# Mutating a nanobody against a tautomerase-like protein

Target, a 4-oxalocrotonate tautomerase-like domain-containing protein from Alphaproteobacteria: MPLISINYASQRRSPSLKKDIAETVTALTARILGKDPKVTAVIVAEADPANWFAGGASLAEQGLASYWIDVHVTEGTNTKDEKAAYLTAVFAAMTELIGPLHHETYLHVDEVKADAYGFGGLSQERRYIAARLDVPLQRGAA

Starting nanobody: QVQLVESGGGLVQAEGSLRLSCLVSGDTFDDSSSGWYRQAPGKQREFVARIGFLGRLDYADSVRGRFTISKDNSKKTLYLQMGSLQPEDTAVYYCRLLDYAIYWGQGTQVTVSS

Predicted structure:
């Protein structure tokens, strides 16, 4: 299911910030992209805003925050409207969590082919086929 | 629209107890993540407690063992039972709801006298 890498830089200092980010992004991934939070993995990394450059200056100099988020999902499981709503919702939520964002703030919904993506040692394609065989076998057991 | 209204704040002596309530009006409460944050004067707003999307309870270390978060889906109400209150718990307490966006209440003042 989804693998999410979150890199962010913020002027704010809070012991709970990484946990709040992980909870928030997991929730939006469930609500908007329809992904099961029980099988969603999130990695959150903080970068120093003095080392993050956007528009030719550091975020520290500009007094701004930013993020770079990669969300890996299986190809064909989300519509473009869902992805557009997700981008907007994450931007709004992260603004609340880490403060005003630089325009060069990026989220990628990386759609990966089912045979090239997996978790728990099994490809998404294998999981899809196993589910399809159970459904046809149950209906065809005459 | 989602609206959150906190109540139950007030003045209490150290070692006392309070129960905060947050009434949620709007479409969805049952499937949302909900929690409490607080802000003391001159400080950043900080996390207190949360019931996550999976129903997991999470607490800030400073309140673990003293505060209990719960909710009643039929009443659309989130609760924070605060026990063994100390002057350091003095703050405005905010209810927060997360579904398709982050929603905040207006806050309720809790003051703990020594």
């Amino acid at each position: 299911m989804p693998l999410i890498s979150i890199n962010y830089a913020s002027q704010r200092r809070s012991p709970s910030l990484k946990k709040d980010i992980a909870e928030t992004v997991t929730a939006l991934t469930a609500r908007i992209l329809g992904k099961d939070p029980k099988v969603t993995a999130v990695i959150v990394a903080e970068a120093d805003p003095a080392n993050w450059f956007a528009g030719g200056a550091s975020l520290a100099e500009q007094g701004l925050a930013s993020y770079w988020i990669d969300v890996h999902v299986t190809e064909g499981t989300n519509t473009k409207d869902e992805k557009a709503a997700y981008l907007t919702a994450v931007f709004a939520a992260m603004t609340e969590l880490i403060g005003p964002l630089h325009h060069e703030t990026y989220l990628h919904v990386d759609e990966v082919k089912a045979d090239a993506y997996g978790f728990g040692g099994l490809s998404q394609e294998r999981r899809y086929i196993a589910a399809r065989l159970d459904v046809p076998l149950q209906r065809g057991a005459a | 629209q989602v609206q959150l209204v906190e109540s139950g704040g007030g003045l209490v002596q150290a070692e006392g107890s309070l129960r905060l309530s947050c009434l949620v009006s709007g479409d969805t409460f049952d499937d949302s993540s909900s929690g409490w944050y607080r802000q003391a004067p001159g400080k950043q707003r900080e996390f207190v407690a949360r019931i996550g999307f999976l129903g997991r309870l999470d607490y800030a270390d400073s309140v673990r063992g003293r505060f209990t978060i719960s909710k009643d889906n039929s009443k659309k109400t989130l609760y924070l039972q605060m026990g063994s209150l100390q002057p350091e718990d003095t703050a405005v307490y905010y209810c927060r709801l997360l579904d398709y966006a982050i929603y905040w209440g207006q806050g309720t003042q809790v003051t703990v006298s020594s």

The site centers on the target's helical stretch from Ser16 to Ile32, flanked by loop residues Pro37 and Lys38 and helical Ala93, Glu96 and Leu97. Every structure and effect here comes from computation, not measurement.

Numbering is sequential along each chain, not by an antibody scheme, and residues belong to the nanobody unless marked as the target's. Each mutant is made from and compared with the current lead, initially the starting nanobody.

## Threonine 28 to isoleucine, isoleucine 102 to leucine

Q: Thr28 in CDR1 grazes target Arg31, while Ile102 in CDR3 rests against target Ala93, Glu96 and Leu97. Is this mutant a predicted upgrade?

A: No, a large predicted downgrade, with no reliable pose. Leucine's different branching may fit poorly, but either mutation could be responsible.

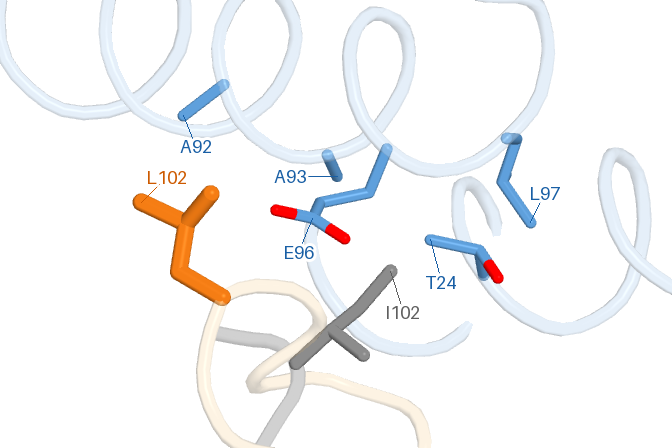
Isoleucine 102 to leucine near target Ala93, Glu96 and Leu97, with the old side chain gray, the new orange and target residues blue. Only one of the repeated predictions is pictured each time, with dashes for its possible hydrogen bonds; the description keeps to bonds found in a majority of the models.

## Aspartate 99 to tyrosine, alanine 101 to phenylalanine

Q: In CDR3, both residues brush target Leu28, and Asp99 also skims target Arg31. Is the predicted effect on affinity positive, negative or null?

A: Strongly negative. The placement becomes uncertain, perhaps because the aromatic rings crowd the loop.

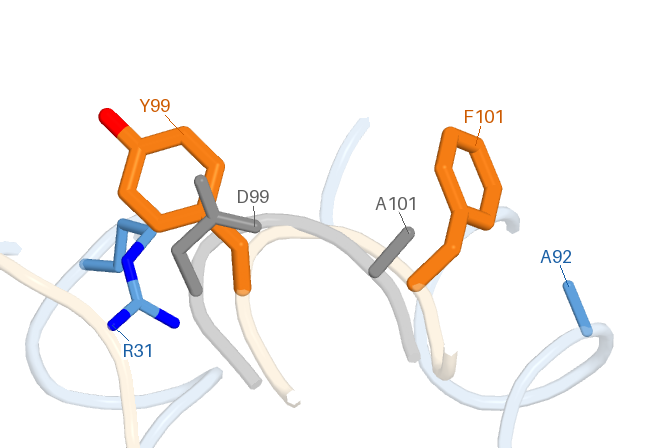
Aspartate 99 to tyrosine and alanine 101 to phenylalanine, with target Arg31 and Ala92.

## Alanine 101 to serine

Q: Ala101 only just reaches target Leu28. Does serine make the nanobody a weaker binder in the model?

A: Yes, much weaker, without a dependable pose. So slight a contact does not explain this; the loop's shape may depend on alanine.

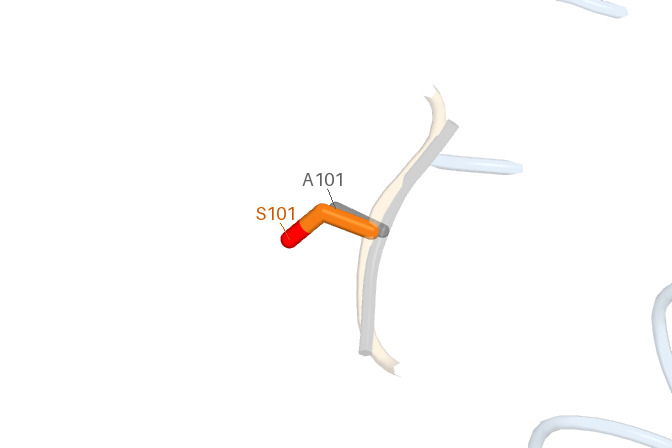
Alanine 101 to serine, with no target residue close enough to draw.

## Tyrosine 100 to glutamine

Q: Tyr100 in CDR3 lies against target Arg31 and Ile32. Is it correct to say that this mutant outperforms the current lead in predicted binding?

A: No, it underperforms badly and finds no convincing position. Flexible, polar glutamine probably cannot replace a broad ring covering these side chains.

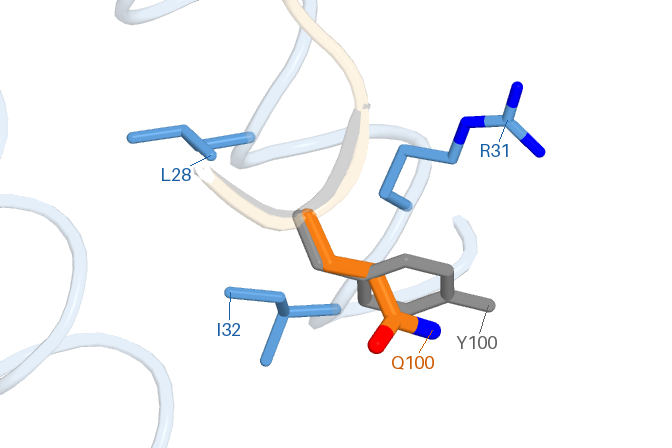
Tyrosine 100 to glutamine, with target Leu28, Arg31 and Ile32.

## Leucine 98 to isoleucine

Q: Leu98 in CDR3 sits against target Glu23, Thr24 and Ala27. Does isoleucine leave predicted binding intact?

A: Yes, and it improves it, so this mutant becomes the current lead. Ile98 concentrates on target Thr24, which Ile102 now also meets, and Ser33 nestles against target Glu23. Branching nearer the backbone may let these neighbors settle closer.

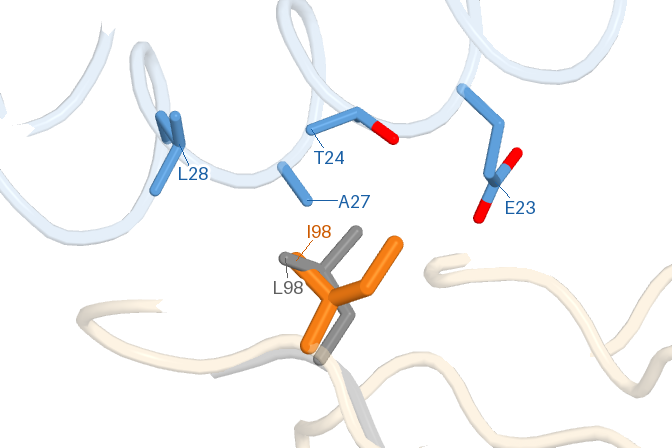
Leucine 98 to isoleucine, with target Glu23, Thr24, Ala27 and Leu28.

## Phenylalanine 53 to glutamate, isoleucine 102 to serine

Q: Phe53 in CDR2 covers target Ala27, Ala30 and Pro37, with a backbone hydrogen bond to target Glu23. Ile102 contacts target Thr24, Ala93, Glu96 and Leu97. Is the mutant expected to bind less or more avidly?

A: Far less avidly, with no trustworthy pose. Both mutations put polar groups on largely nonpolar patches, and either might be enough.

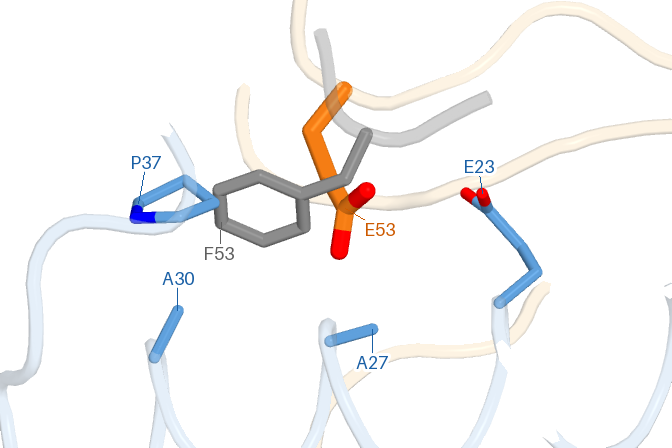
Phenylalanine 53 to glutamate, with target Glu23, Ala27, Ala30 and Pro37.

## Arginine 96 to glycine

Q: Arg96 in CDR3 hydrogen-bonds to target Thr24 in the starting design, but only skims target Asp20 and Thr24 in the current lead. Is glycine a predicted upgrade?

A: No, a steep downgrade, and the pose is unresolved. Losing positive charge near target Asp20 may matter, as may a looser backbone.

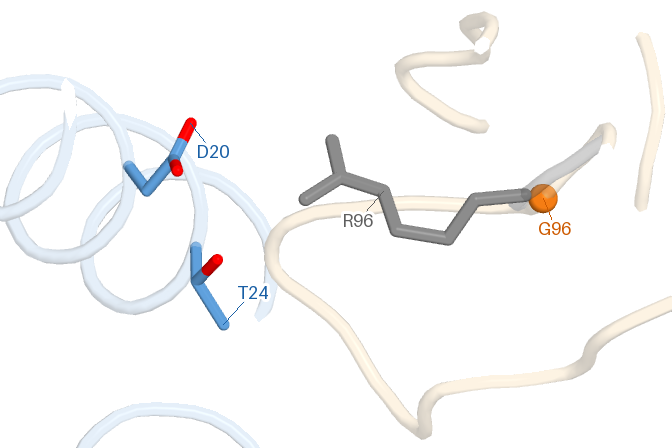
Arginine 96 to glycine, with target Asp20 and Thr24.

## Serine 33 to alanine

Q: Ser33 in CDR1 touches and hydrogen-bonds to target Glu23. Is alanine's predicted effect on affinity positive, negative or null?

A: Sharply negative, with no secure placement. Alanine lacks only the hydroxyl, suggesting that its bond to the carboxylate is an anchor.

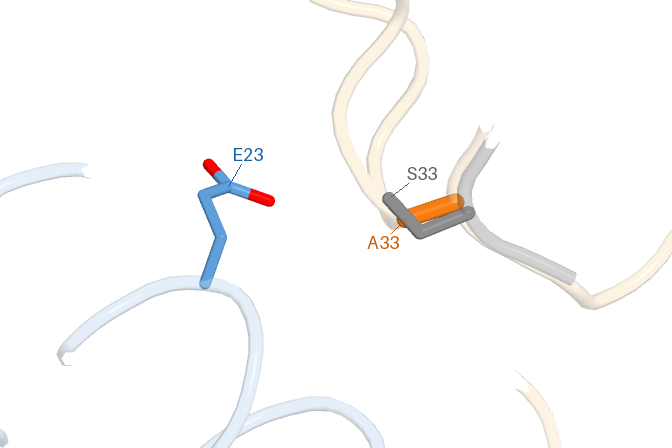
Serine 33 to alanine, with target Glu23.

## Aspartate 31 to arginine, phenylalanine 53 to leucine

Q: Asp31 in CDR1 has only glancing contact with target Arg31. Phe53 spans target Ala27, Ala30 and Pro37 and bonds through its backbone to target Glu23. Does this pair weaken predicted binding?

A: No, it greatly strengthens it, and both mutations join the current lead. Leu53 keeps the backbone bond and fits against target Thr26, Ala27 and Pro37, perhaps more snugly than a ring. The nanobody's new Arg31 lies near target Arg31, a like-charge pairing that does not explain the gain. Neither mutation can take sole credit.

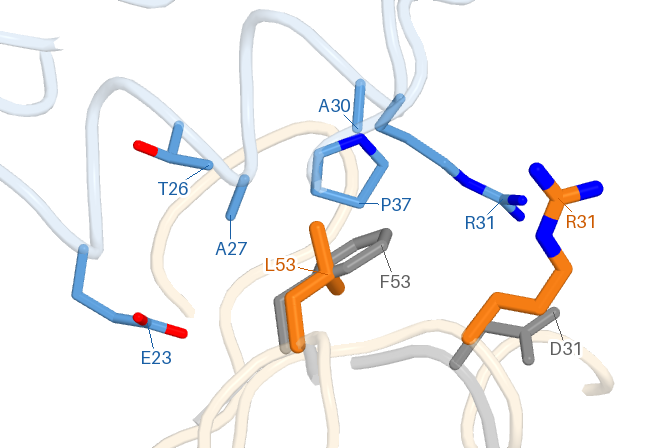
Phenylalanine 53 to leucine and aspartate 31 to arginine, with target Glu23, Thr26, Ala27, Arg31 and Pro37.

## Leucine 54 to glycine

Q: Leu54 in CDR2 leans on target Pro37 and Lys38. Is it correct to expect this mutant to outperform the current lead?

A: No, predicted binding falls far short, and the pose is doubtful. Glycine presumably leaves the proline ring and lysine's hydrocarbon stem uncovered.

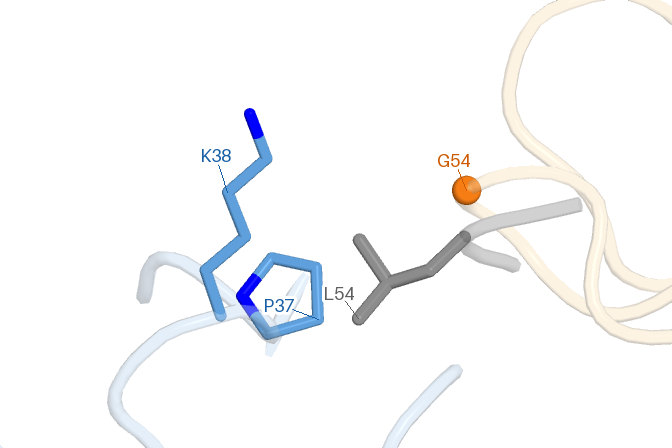
Leucine 54 to glycine, with target Pro37 and Lys38.

## Aspartate 58 to serine

Q: Asp58 in CDR2, salt-bridged to target Lys19 at the start, now merely brushes it. Does serine leave predicted binding intact?

A: No, it impairs it severely, and no clear pose emerges. The faint contact hardly accounts for this, though longer-range attraction to the lysine might.

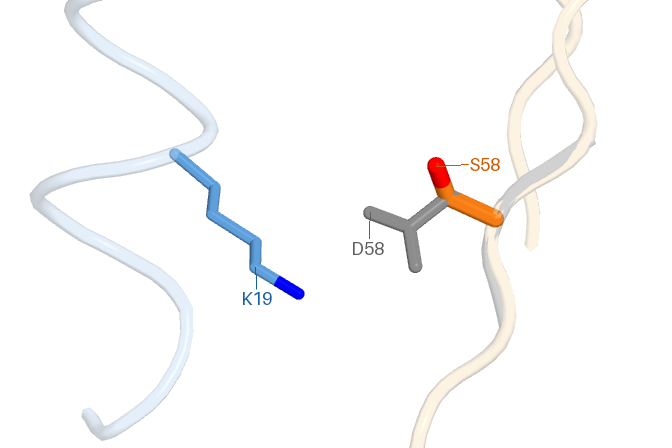
Aspartate 58 to serine, with target Lys19.

## Phenylalanine 29 to leucine, aspartate 99 to serine

Q: Phe29 in CDR1 has no lasting target contact, while Asp99 now rests on target Arg31 and forms a salt bridge with it. Is the mutant expected to bind less or more avidly?

A: More avidly, and the current lead takes both mutations. Ser99 keeps the contact without the salt bridge, while Ser32 and the backbone of nanobody Arg31 gain hydrogen bonds to target Arg31. Leu29 still makes no steady contact but may reshape CDR1.

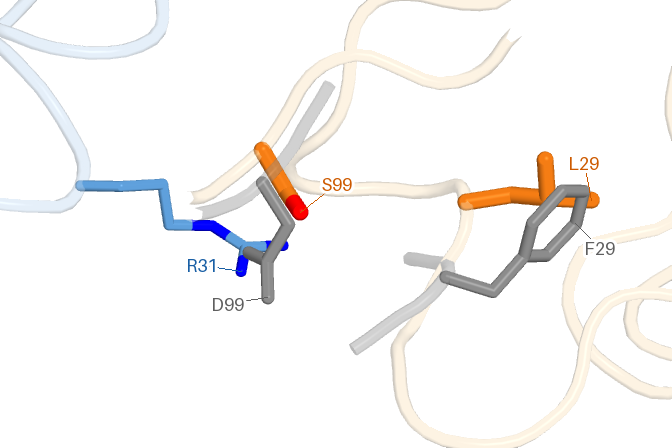
Aspartate 99 to serine and phenylalanine 29 to leucine, with target Arg31.

## Serine 99 to aspartate

Q: Ser99 lies against target Arg31. Is restoring aspartate a predicted upgrade?

A: No, more of a sidegrade, so Ser99 stays. The salt bridge returns, but target Arg31 loses its salt bridge with Asp27 and hydrogen bond with Ser32, apparently trading partners. This suggests that Leu29 drives the preceding gain.

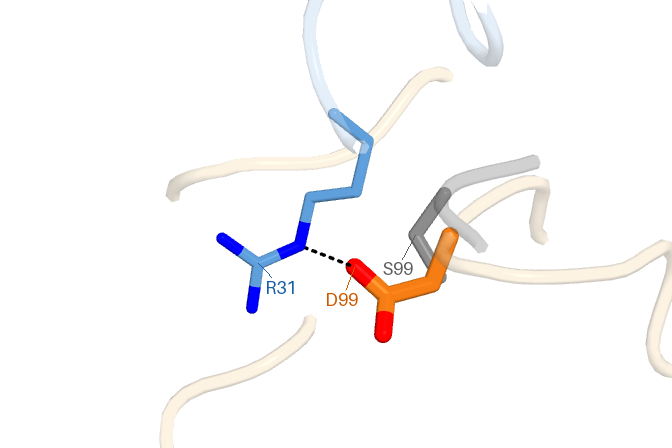
Serine 99 to aspartate, with target Arg31.

## Threonine 28 to aspartate, serine 32 to alanine

Q: Thr28 grazes target Arg31, and Ser32 hydrogen-bonds to it. Is the predicted effect on affinity positive, negative or null?

A: Roughly null, and neither mutation is kept. Both new residues only skim target Arg31, and Arg56 no longer sits near the like-charged target Lys19. The serine's bond seems dispensable, unless other changes offset its loss.

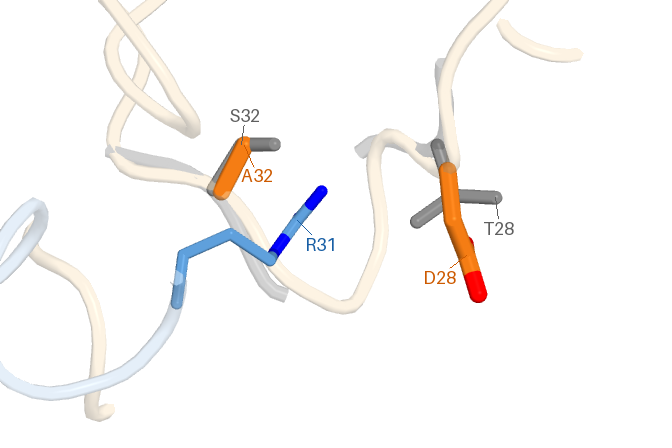
Serine 32 to alanine and threonine 28 to aspartate, with target Arg31.

## Arginine 31 to asparagine, leucine 53 to methionine

Q: Nanobody Arg31 sits near target Arg31 and hydrogen-bonds to it through the backbone. Leu53 meets target Thr26, Ala27 and Pro37, its backbone bonding to target Glu23. Does this pair weaken predicted binding?

A: Yes, greatly, leaving no credible pose. Flexible methionine may fill the patch less well, or asparagine may disturb CDR1.

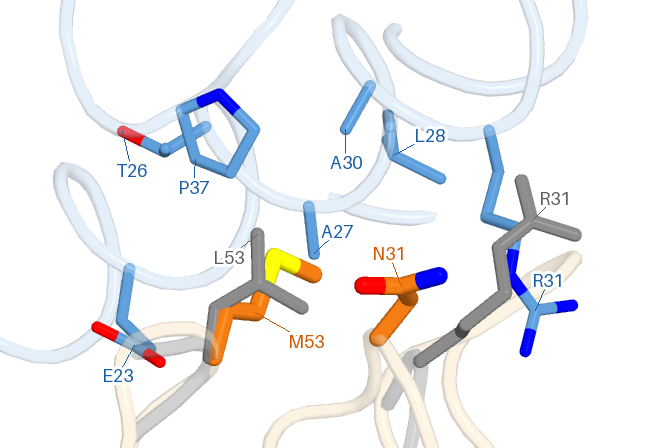
Leucine 53 to methionine and arginine 31 to asparagine, with target Glu23, Thr26, Ala27, Arg31 and Pro37.

## Serine 33 to tyrosine, serine 99 to arginine

Q: Ser33 touches and hydrogen-bonds to target Glu23, and Ser99 adjoins target Arg31. Is it correct to say that this mutant outperforms the current lead in predicted binding?

A: No, it underperforms by a wide margin, with its placement uncertain. Tyrosine may be too bulky to reproduce serine's bond, and Arg99 may repel target Arg31.

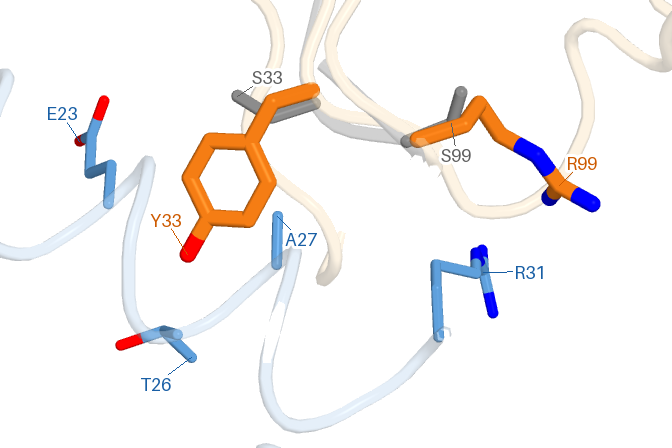
Serine 33 to tyrosine and serine 99 to arginine, with target Glu23, Thr26, Ala27 and Arg31.

## What this target wants

The best design carries Leu29, Arg31, Leu53, Ile98 and Ser99, and is predicted to bind far better than the start, with a confidently modelled interface.

Final nanobody: QVQLVESGGGLVQAEGSLRLSCLVSGDTLDRSSSGWYRQAPGKQREFVARIGLLGRLDYADSVRGRFTISKDNSKKTLYLQMGSLQPEDTAVYYCRLISYAIYWGQGTQVTVSS

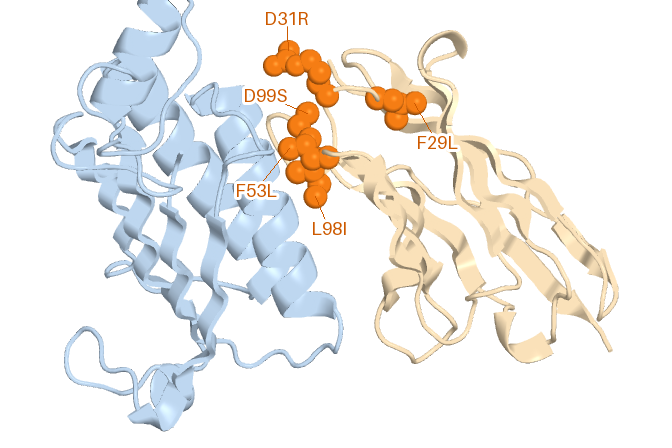
The final complex, with the target pale blue, the nanobody pale orange and mutated side chains as orange spheres.

The predictions favor hydrophobic cover along the site: Leu53 over target Thr26, Ala27 and Pro37, Leu54 over target Pro37 and Lys38, Ile98 over target Thr24 and Ala27, and Ile102 against target Thr24, Ala93, Glu96 and Leu97.

They also favor polar partners for the target's acids: Ser33's small hydroxyl for target Glu23, and positive Arg50 and Arg96 plus the Tyr37 hydroxyl for target Asp20. Target Arg31 takes Tyr100's ring, bonds from CDR1, and either serine or aspartate at position 99. Leu29 appears to help indirectly.

The predictions argue against stripping side chains at 54 or 96, losing the hydroxyl at 33 or the ring at 100, and swapping Asp58 or Ala101 for serine despite their faint contacts. Polar residues at 53 and 102 and bulky ones at 33, 99 and 101 also look unfavorable, though that evidence comes only from paired mutations.